The target is the DUF4174 domain-containing protein from Flammeovirgaceae.

Target sequence: MEKLNSSFFILLFFLMTQNAQAQDLKKNQWENRLLLLISNNSQNENFRKQISELKANQEGLKERKLVVYQIFPKEYKMALNTQNELISSKLYSYHNPENSPFKVILIGLDGGVKLERPNFLSCKTLFGTIDSMPMRQNELRRKVH

Starting binder, a minibinder of 94 residues: NEEEKKIQKTLEKLVKYLKEGNASKLEDLIKSNKNPEELVEMMSVLMKERKKAKDDEEKRDAISKHMNKIKDRLKSLAKNNDKYKKLYAEGLDV

Predicted complex (target, then binder):
Amino acid sequence: MEKLNSSFFILLFFLMTQNAQAQDLKKNQWENRLLLLISNNSQNENFRKQISELKANQEGLKERKLVVYQIFPKEYKMALNTQNELISSKLYSYHNPENSPFKVILIGLDGGVKLERPNFLSCKTLFGTIDSMPMRQNELRRKVH
Amino acid sequence: NEEEKKIQKTLEKLVKYLKEGNASKLEDLIKSNKNPEELVEMMSVLMKERKKAKDDEEKRDAISKHMNKIKDRLKSLAKNNDKYKKLYAEGLDV
Repeated sequence: MEKLNSSFFILLFFLMTQNAQAQDLKKNQWENRLLLLISNNSQNENFRKQISELKANQEGLKERKLVVYQIFPKEYKMALNTQNELISSKLYSYHNPENSPFKVILIGLDGGVKLERPNFLSCKTLFGTIDSMPMRQNELRRKVH
Repeated sequence: NEEEKKIQKTLEKLVKYLKEGNASKLEDLIKSNKNPEELVEMMSVLMKERKKAKDDEEKRDAISKHMNKIKDRLKSLAKNNDKYKKLYAEGLDV
């Protein structure tokens, strides 16, 4: 039996800490679709417009299993509720390496990026994109029967 | 109708192989499938089974691996079919 040394345990600990940020979004795989709102601050004009658009369409978000993440440079919060806790993270730099002032990312059920743009995304376009997907079409077909 | 009955038989095999832990037969069922609609239905069934296994991380991970294989199969079918290129280029409902 080989004995493990201190360097091996340090590497294992390091690998464990690197995975913590990846798991912030991983819980949603095959459960929810994600909408990432990435903004350099909460006063950004596109960000405020995007929040207002989503608040006006909350039933459509819920119907499509869409979970919203508001991602700022050092922290994020979930959903649209202003009272939700801000959580320290590196999600901003991971998903926004070019450091755009604002970015919207749609992540599907499989964890893959489906839409990414640096400007406002209407719910009409967002829902149209989701509603064209095979799994969404299957969901709608099952409701009819 | 005959199409619906065929799909149902495939879904019954999927669930059977999943319950038996027969990954080989389950993977063969996925790999041999040429029908995108059946593959999407298989994905829906696996999502349900994954949700039922919420307290069993190993089982959830195993089901997720099968779902990823279905995604890969759909991508493979879409490569040479313009009708399905949205599934491949933008990803499957995801």

Everything said here about structure and binding is computed; none of it has been measured.

## Arg50Tyr + Ser64Tyr

Scoring Arg50Tyr + Ser64Tyr suggests far poorer binding to the target than the starting design, which is our first incumbent, the best design so far. The incumbent stays as it is. Both positions belong to the binder: 50 on its third helix, 64 on its fourth. In the incumbent, Arg50 does three jobs on one target loop. It hydrogen-bonds to the backbone of Gln29, lies against Trp30 and forms a salt bridge with Glu31. Ser64 only grazes Trp30. With two tyrosines in place, the modelling no longer settles on a believable complex, so there are no new contacts to interpret. Tyrosine cannot replace arginine's positive charge beside Glu31, and that may contribute. But the two mutations arrive together, and we can't divide the blame.

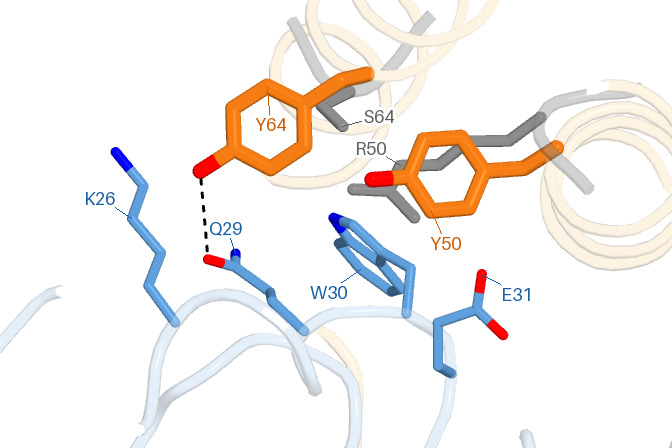
Close-up of Arg50Tyr + Ser64Tyr, with the old side chains in gray, the new ones in orange and target residues Gln29, Trp30 and Glu31 in blue. These views use one predicted model apiece and draw its polar contacts as dashes; only those that persist from model to model count as bonds in the text.

## Met67Leu

Our calculations indicate that Met67Leu favors complex formation with the target, so leucine is carried forward into a new incumbent. Position 67 is on the binder's fourth helix, facing the target's Trp30. Methionine packs against that tryptophan, and leucine does the same. What changes is the company: binder Met47 now also packs on Trp30, and binder Asn68 hydrogen-bonds to it. This is a single mutation, so the predicted gain belongs to it. A plausible reading is that compact, greasy leucine suits the aromatic surface and lets its neighbors join in.

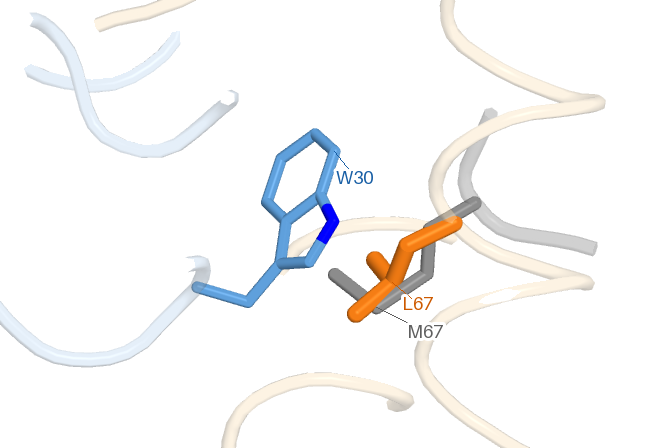
Close-up of Met67Leu beside the target's Trp30.

## Met47Phe + Leu67Asp + Leu87Pro

Variant Met47Phe + Leu67Asp + Leu87Pro is annotated, by computation, as strongly affinity-lowering, and the incumbent stands. Look at the contacts, though, and the damage isn't obvious. On the third helix, Met47 touches target residues Trp30 and Leu109; Phe47 keeps both and adds Glu31, Lys65 and Met135. On the fourth helix, Asp67 still sits against Trp30, where Leu67 was. On the fifth, residue 87 grazes Pro134 either way. So counting neighbors misleads us here. One likely factor is that aspartate puts a charge where a greasy side chain had met an aromatic ring, but with three mutations at once that remains a suspicion.

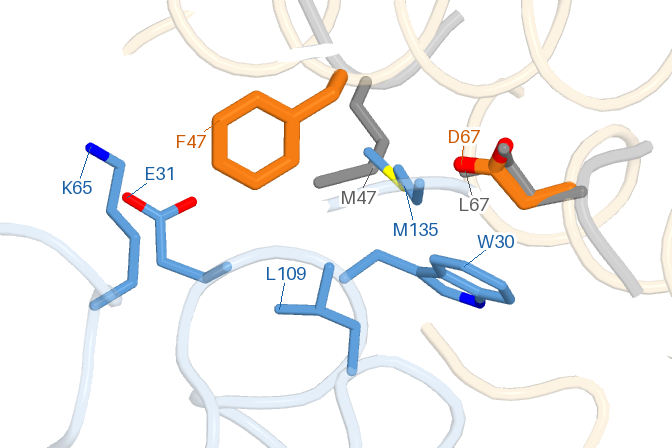
Close-up of Met47Phe and Leu67Asp, with target residues Trp30, Glu31, Lys65, Leu109 and Met135.

## Glu41Asp + Leu87Phe + Val94Ile

Scoring Glu41Asp + Leu87Phe + Val94Ile suggests better binding to the target, and all three mutations go into the new incumbent. On the third helix, Glu41 hydrogen-bonds to the target's Asn138 and pairs with Arg142. Asp41 keeps both and adds a salt bridge with Arg141. On the fifth helix, Leu87 merely grazes Pro134, whereas Phe87 packs on it. In the loop near the binder's end, Val94 rests on Leu109 and Met135, while Ile94 turns up against Trp30. The extra charge pairing and larger nonpolar side chains probably help, but this trio can't tell us which member matters most.

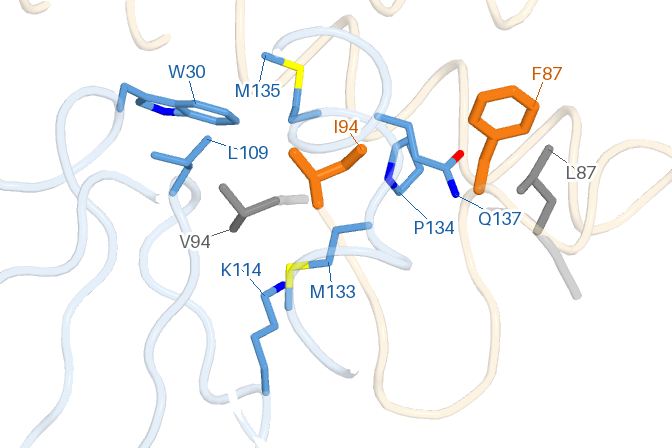
Close-up of Leu87Phe and Val94Ile, with target residues including Trp30, Leu109, Pro134 and Met135.

## Val40Ile + Leu92Lys

Our calculations indicate that Val40Ile + Leu92Lys is neutral toward complex formation with the target, so neither mutation is kept. Val40, on the third helix, packs on target residues Pro134, Met135 and Asn138, and isoleucine holds exactly the same three. Leu92, in the terminal loop, has no lasting partner in the incumbent. Lys92 makes only glancing contact with Val113, Lys114 and Met133. The flat result seems reasonable: one greasy side chain replaces another, and the new lysine finds no firm partner.

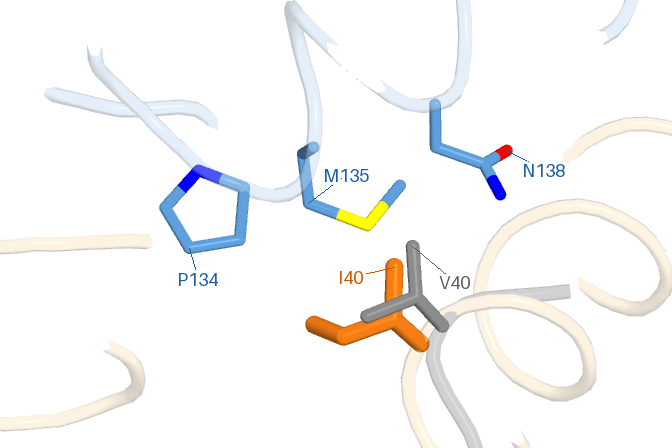
Close-up of Val40Ile, with target residues Pro134, Met135 and Asn138.

## Lys71Arg

Variant Lys71Arg is annotated as affinity-preserving in these predictions, and the incumbent keeps its lysine. On the fourth helix, Lys71 lies against the target's Asp110 and forms a salt bridge with it. Arg71 still packs on Asp110 and reaches Trp30 as well, but the modelled salt bridge is gone. Elsewhere, binder Asp93 pairs with the target's Lys114, while sitting uncomfortably close to the like-charged Asp110. Both versions keep a positive charge near Asp110, which may be why the swap costs so little.

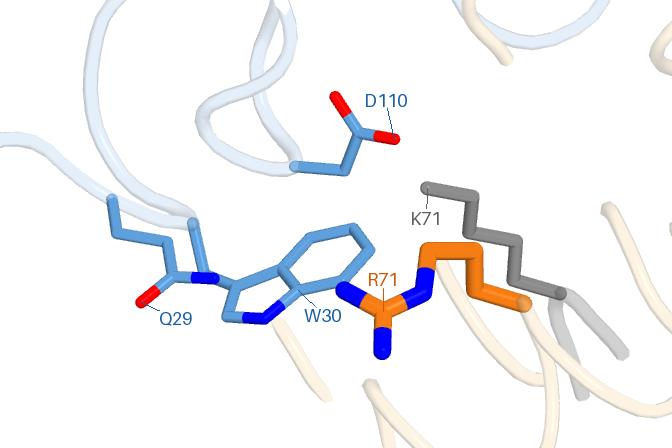
Close-up of Lys71Arg, with target residues Gln29, Trp30 and Asp110.

## Asp41Glu + Asp93Pro

Scoring Asp41Glu + Asp93Pro suggests essentially unchanged binding to the target, and the incumbent holds. Back at position 41, glutamate keeps the hydrogen bond to Asn138 and the salt bridge with Arg142, but gives up the one with Arg141. In the terminal loop, Asp93 brushes Lys114 and Met133; Pro93 brushes only Lys114. Two contacts disappear elsewhere: Val40 with Met135, and Arg50 with the backbone of Gln29. Even so, the predicted ranking hardly moves. Either acid can pair with this basic patch, which probably explains the tolerance at 41.

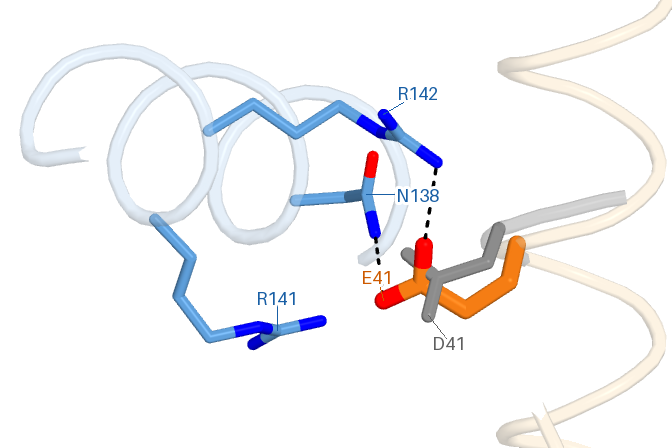
Close-up of Asp41Glu, with target residues Asn138, Arg141 and Arg142.

## Arg50Glu + Gly91Lys

Our calculations indicate that Arg50Glu + Gly91Lys strongly disfavors complex formation with the target, so the incumbent is unchanged. Arg50 currently hydrogen-bonds to the backbone of Gln29 and packs on Trp30. Glu50 does neither, and just skims those two residues. At 91, in the terminal loop, glycine and lysine alike barely meet the target's Lys114. The contact losses are therefore at position 50. Reversing the charge there also places an acid near the target's own Glu31, a likely source of repulsion, although Lys91 came along and isn't formally cleared.

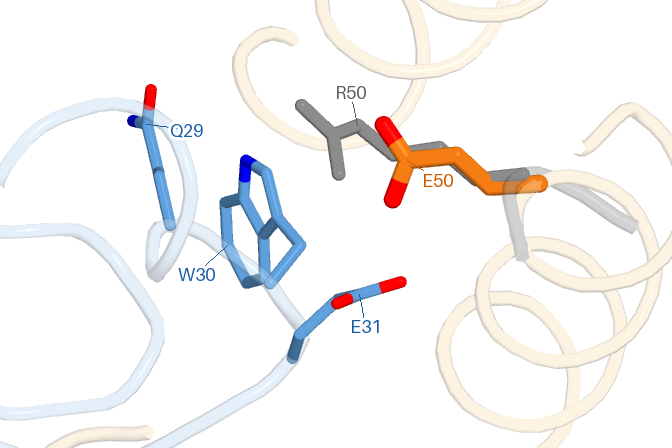
Close-up of Arg50Glu, with target residues Gln29, Trp30 and Glu31.

## Glu37Met + Val40Leu

Variant Glu37Met + Val40Leu is annotated as affinity-enhancing by the predictions, and both mutations join the incumbent. These positions are neighbors on the third helix. Glu37 has no steady partner on the target; Met37 packs on Arg141. Val40 already covers Pro134, Met135 and Asn138, and Leu40 covers the same three. Further away, binder Lys51 now rests against Glu31 and Asp93 pairs with Lys114, again with Asp110 close by. Phe87, meanwhile, loses its hold on Pro134. More nonpolar surface along this helix is a fair guess at the cause, but the pair doesn't say which mutation earns the gain.

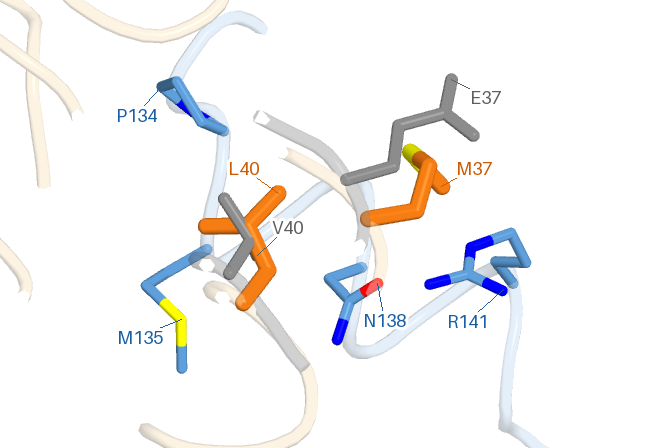
Close-up of Glu37Met and Val40Leu, with target residues Pro134, Met135, Asn138 and Arg141.

## Asp41Trp

Scoring Asp41Trp suggests poorer binding to the target, and aspartate stays in the incumbent. Asp41 has a hydrogen bond to Asn138 and salt bridges with both Arg141 and Arg142. Trp41 packs on Asn138 and Arg142, but has no charge to offer either arginine. Binder Ser44 picks up a hydrogen bond to Asn138, apparently too little to compensate. Here the mutation stands alone, so the predicted loss is its own. The simplest inference is that this basic patch values a negative charge over aromatic bulk.

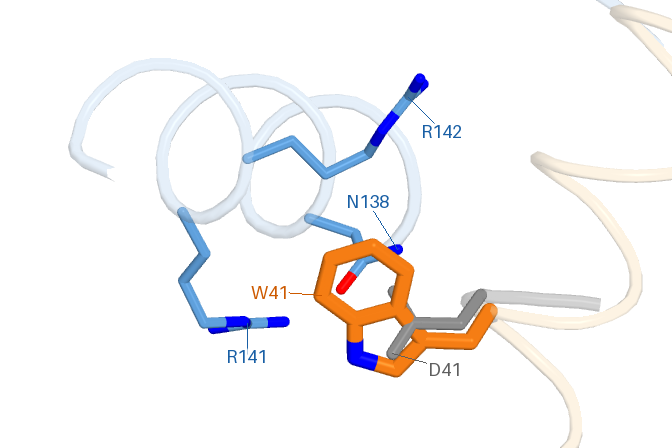
Close-up of Asp41Trp, with target residues Asn138, Arg141 and Arg142.

## Asp41Asn + Ser64Tyr

Our calculations indicate that Asp41Asn + Ser64Tyr disfavors complex formation with the target; the incumbent remains. Asparagine is close to aspartate in size but carries no charge. It keeps one hydrogen bond, to Arg142, and both salt bridges vanish. On the fourth helix, Tyr64 packs on Gln29 and Trp30, where Ser64 hardly reached. Ser44 and Asn68 gain contacts too, while Arg50 comes off Trp30 and Lys51 off Glu31. The missing charge at 41 is a reasonable suspect, but Tyr64 also unsettles the neighborhood, so the verdict is shared.

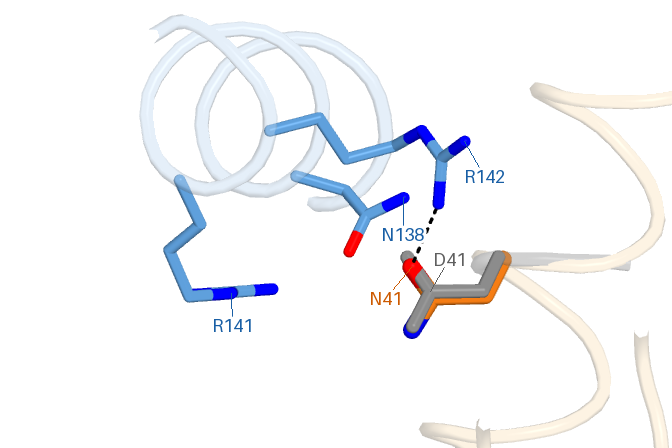
Close-up of Asp41Asn, with target residues Asn138, Arg141 and Arg142.

## Ser44Leu

Variant Ser44Leu is annotated as affinity-preserving, again by prediction, and serine stays. Ser44 is on the third helix and only lightly touches the target's Met135 and Asn138. Leu44 packs properly on both and adds Arg142. Against that, Lys51 lets go of Glu31. You might expect the fuller packing to show up in the ranking, and it doesn't. Perhaps a greasy side chain gains little beside polar Asn138 and charged Arg142.

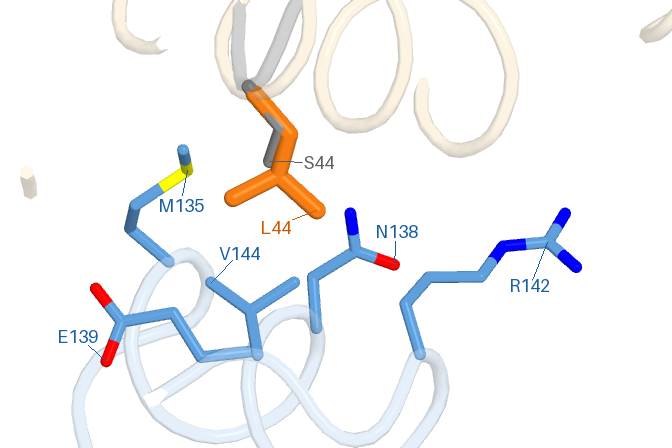
Close-up of Ser44Leu, with target residues including Met135, Asn138 and Arg142.

## Glu4Asp + Leu67Ile + Lys71Leu

Scoring Glu4Asp + Leu67Ile + Lys71Leu suggests poorer binding to the target, and none of the three is adopted. Glu4, on the first helix, forms a salt bridge with Arg142 in the incumbent; the shorter Asp4 finds no steady partner. Ile67 packs on Trp30 just as Leu67 does. Leu71 moves onto Trp30 and abandons Asp110, along with the salt bridge there. Two charge pairs are gone, which plausibly accounts for the drop, but the trio doesn't show how much each one matters.

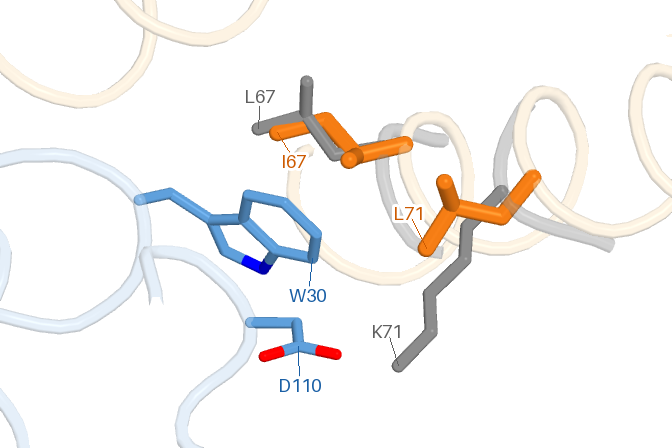
Close-up of Leu67Ile and Lys71Leu, with target residues Trp30 and Asp110.

## Arg50Ser + Lys71Tyr + Ile94Thr

Our calculations indicate that Arg50Ser + Lys71Tyr + Ile94Thr disfavors complex formation with the target, leaving the incumbent in place. The whole binder shifts in this model. Ser50 hydrogen-bonds to Glu31 but loses Gln29 and Trp30. Tyr71 packs on Trp30 and Asp110 and hydrogen-bonds to Asp110, without lysine's charge. Ile94 had rested on Trp30, Asp110 and Met135; Thr94 instead packs on Lys114 and hydrogen-bonds to the backbone of Val113 through both its side chain and its own backbone. Other new links appear, including one between binder Glu90 and the target's Arg33, while Lys51 leaves Glu31. The new polar contacts evidently don't make up for what is lost, and with the pose moving, no single mutation can be singled out.

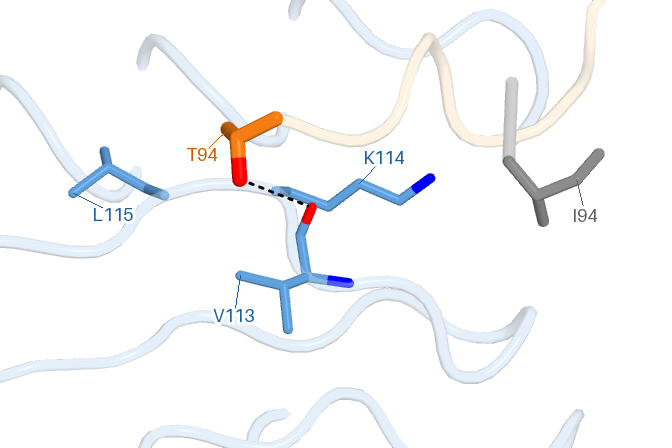
Close-up of Ile94Thr, with the old binder laid onto the new pose and target residues Val113, Lys114 and Leu115 drawn.

## Lys71Arg + Asp93Leu

Variant Lys71Arg + Asp93Leu is annotated as affinity-preserving by computation, and the incumbent carries on. Arg71 behaves as it did before, packing on Trp30 and Asp110 without a salt bridge. Asp93 has a mixed position, paired with Lys114 but close to Asp110. Leu93 gives up both the attraction and the repulsion, and its backbone hydrogen-bonds to the backbone of Met135. Ser44, Asn68 and Tyr84 each gain a contact, and Lys51 loses Glu31. Gains and losses may simply cancel.

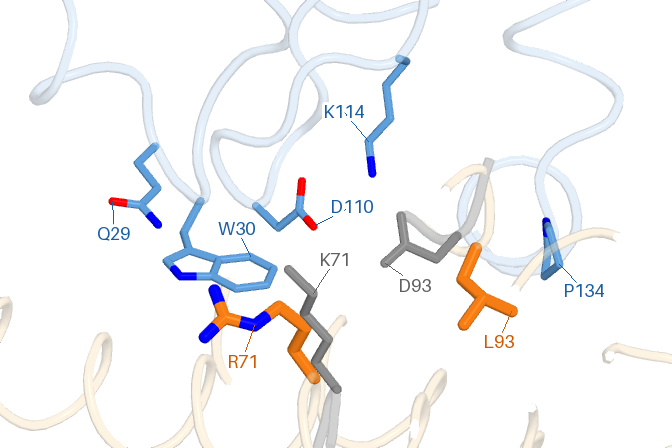
Close-up of Lys71Arg and Asp93Leu, with target residues including Trp30, Asp110, Lys114 and Pro134.

## Ser44Leu + Arg50Leu

Scoring Ser44Leu + Arg50Leu suggests about the same binding to the target, so the incumbent is untouched. Leu44 repeats its earlier packing on Met135, Asn138 and Arg142. Leu50 loses the hydrogen bond to the backbone of Gln29 but lies against Trp30 and Glu31. Asn68 and Lys71 both gain contact with Trp30, and Lys51 again drops Glu31. So arginine at 50 isn't strictly essential in these models. A nonpolar side chain can still use the tryptophan, which may be what keeps this pair level.

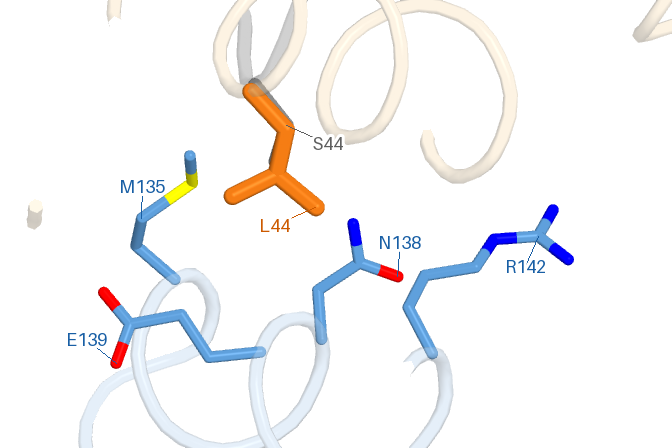
Close-up of Ser44Leu, with target residues Met135, Asn138, Glu139 and Arg142.

## Lys6Glu

Our calculations indicate that Lys6Glu is neutral toward complex formation with the target, and lysine stays. Position 6 is on the first helix, and neither side chain has a steady contact with the target. Even a full charge reversal barely registers, most likely because nothing is near enough to feel it.

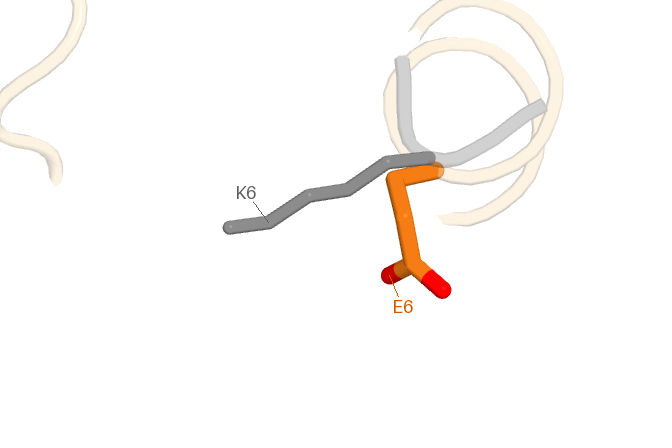
Close-up of Lys6Glu, with no target residue close enough to be drawn.

## The final design

The last incumbent is therefore the one carrying Met67Leu, Glu41Asp, Leu87Phe, Val94Ile, Glu37Met and Val40Leu. It is predicted to bind far better than the starting design.

Final binder sequence: NEEEKKIQKTLEKLVKYLKEGNASKLEDLIKSNKNPMELLDMMSVLMKERKKAKDDEEKRDAISKHLNKIKDRLKSLAKNNDKYKKFYAEGLDI

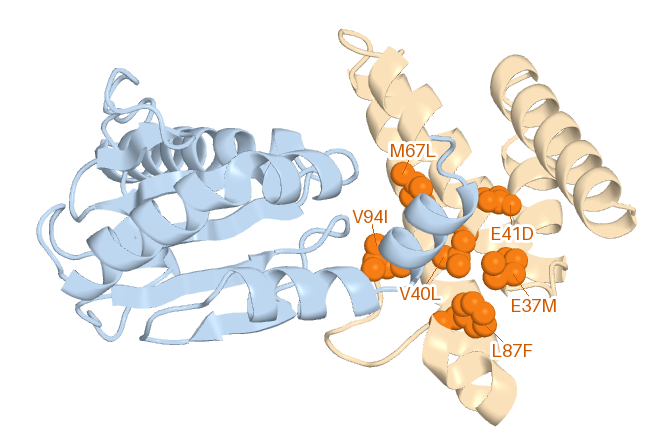
The whole final complex, with the target in pale blue, the binder in pale orange and the side chains that differ from the start as orange spheres.

## What this target wants from a binder

The predictions favor a binder whose third and fourth helices do most of the work, with help from the terminal loop. Around the target's Trp30, they favor nonpolar side chains: leucine at 67, which wins on its own, and methionine at 43 and 47, though 43 is never varied. Isoleucine at 94 fits this picture, but it arrives in a group.

Against Pro134 and Met135, position 40 wants an aliphatic side chain. Leucine there and methionine at 37 improve the prediction together, so their shares are unknown.

Facing Arg141 and Arg142, position 41 wants an acid. Aspartate and glutamate both serve; tryptophan alone is worse, and asparagine is worse in company. Glutamate at 4 may support the same patch.

Near Asp110, position 71 does well with lysine or arginine, while leucine and tyrosine appear only in losing groups. At 50, arginine works and leucine is tolerated beside Leu44. Glutamate, tyrosine and serine all fall in losing combinations, with glutamate the clearest warning because it sits near Glu31.

Positions 44 and 93 look forgiving, and 6 looks irrelevant to the interface. What the predictions advise against is an acid facing Trp30 or Glu31, or an uncharged side chain facing the arginines. They also caution against trusting contact counts: several variants touch more of the target and rank no better.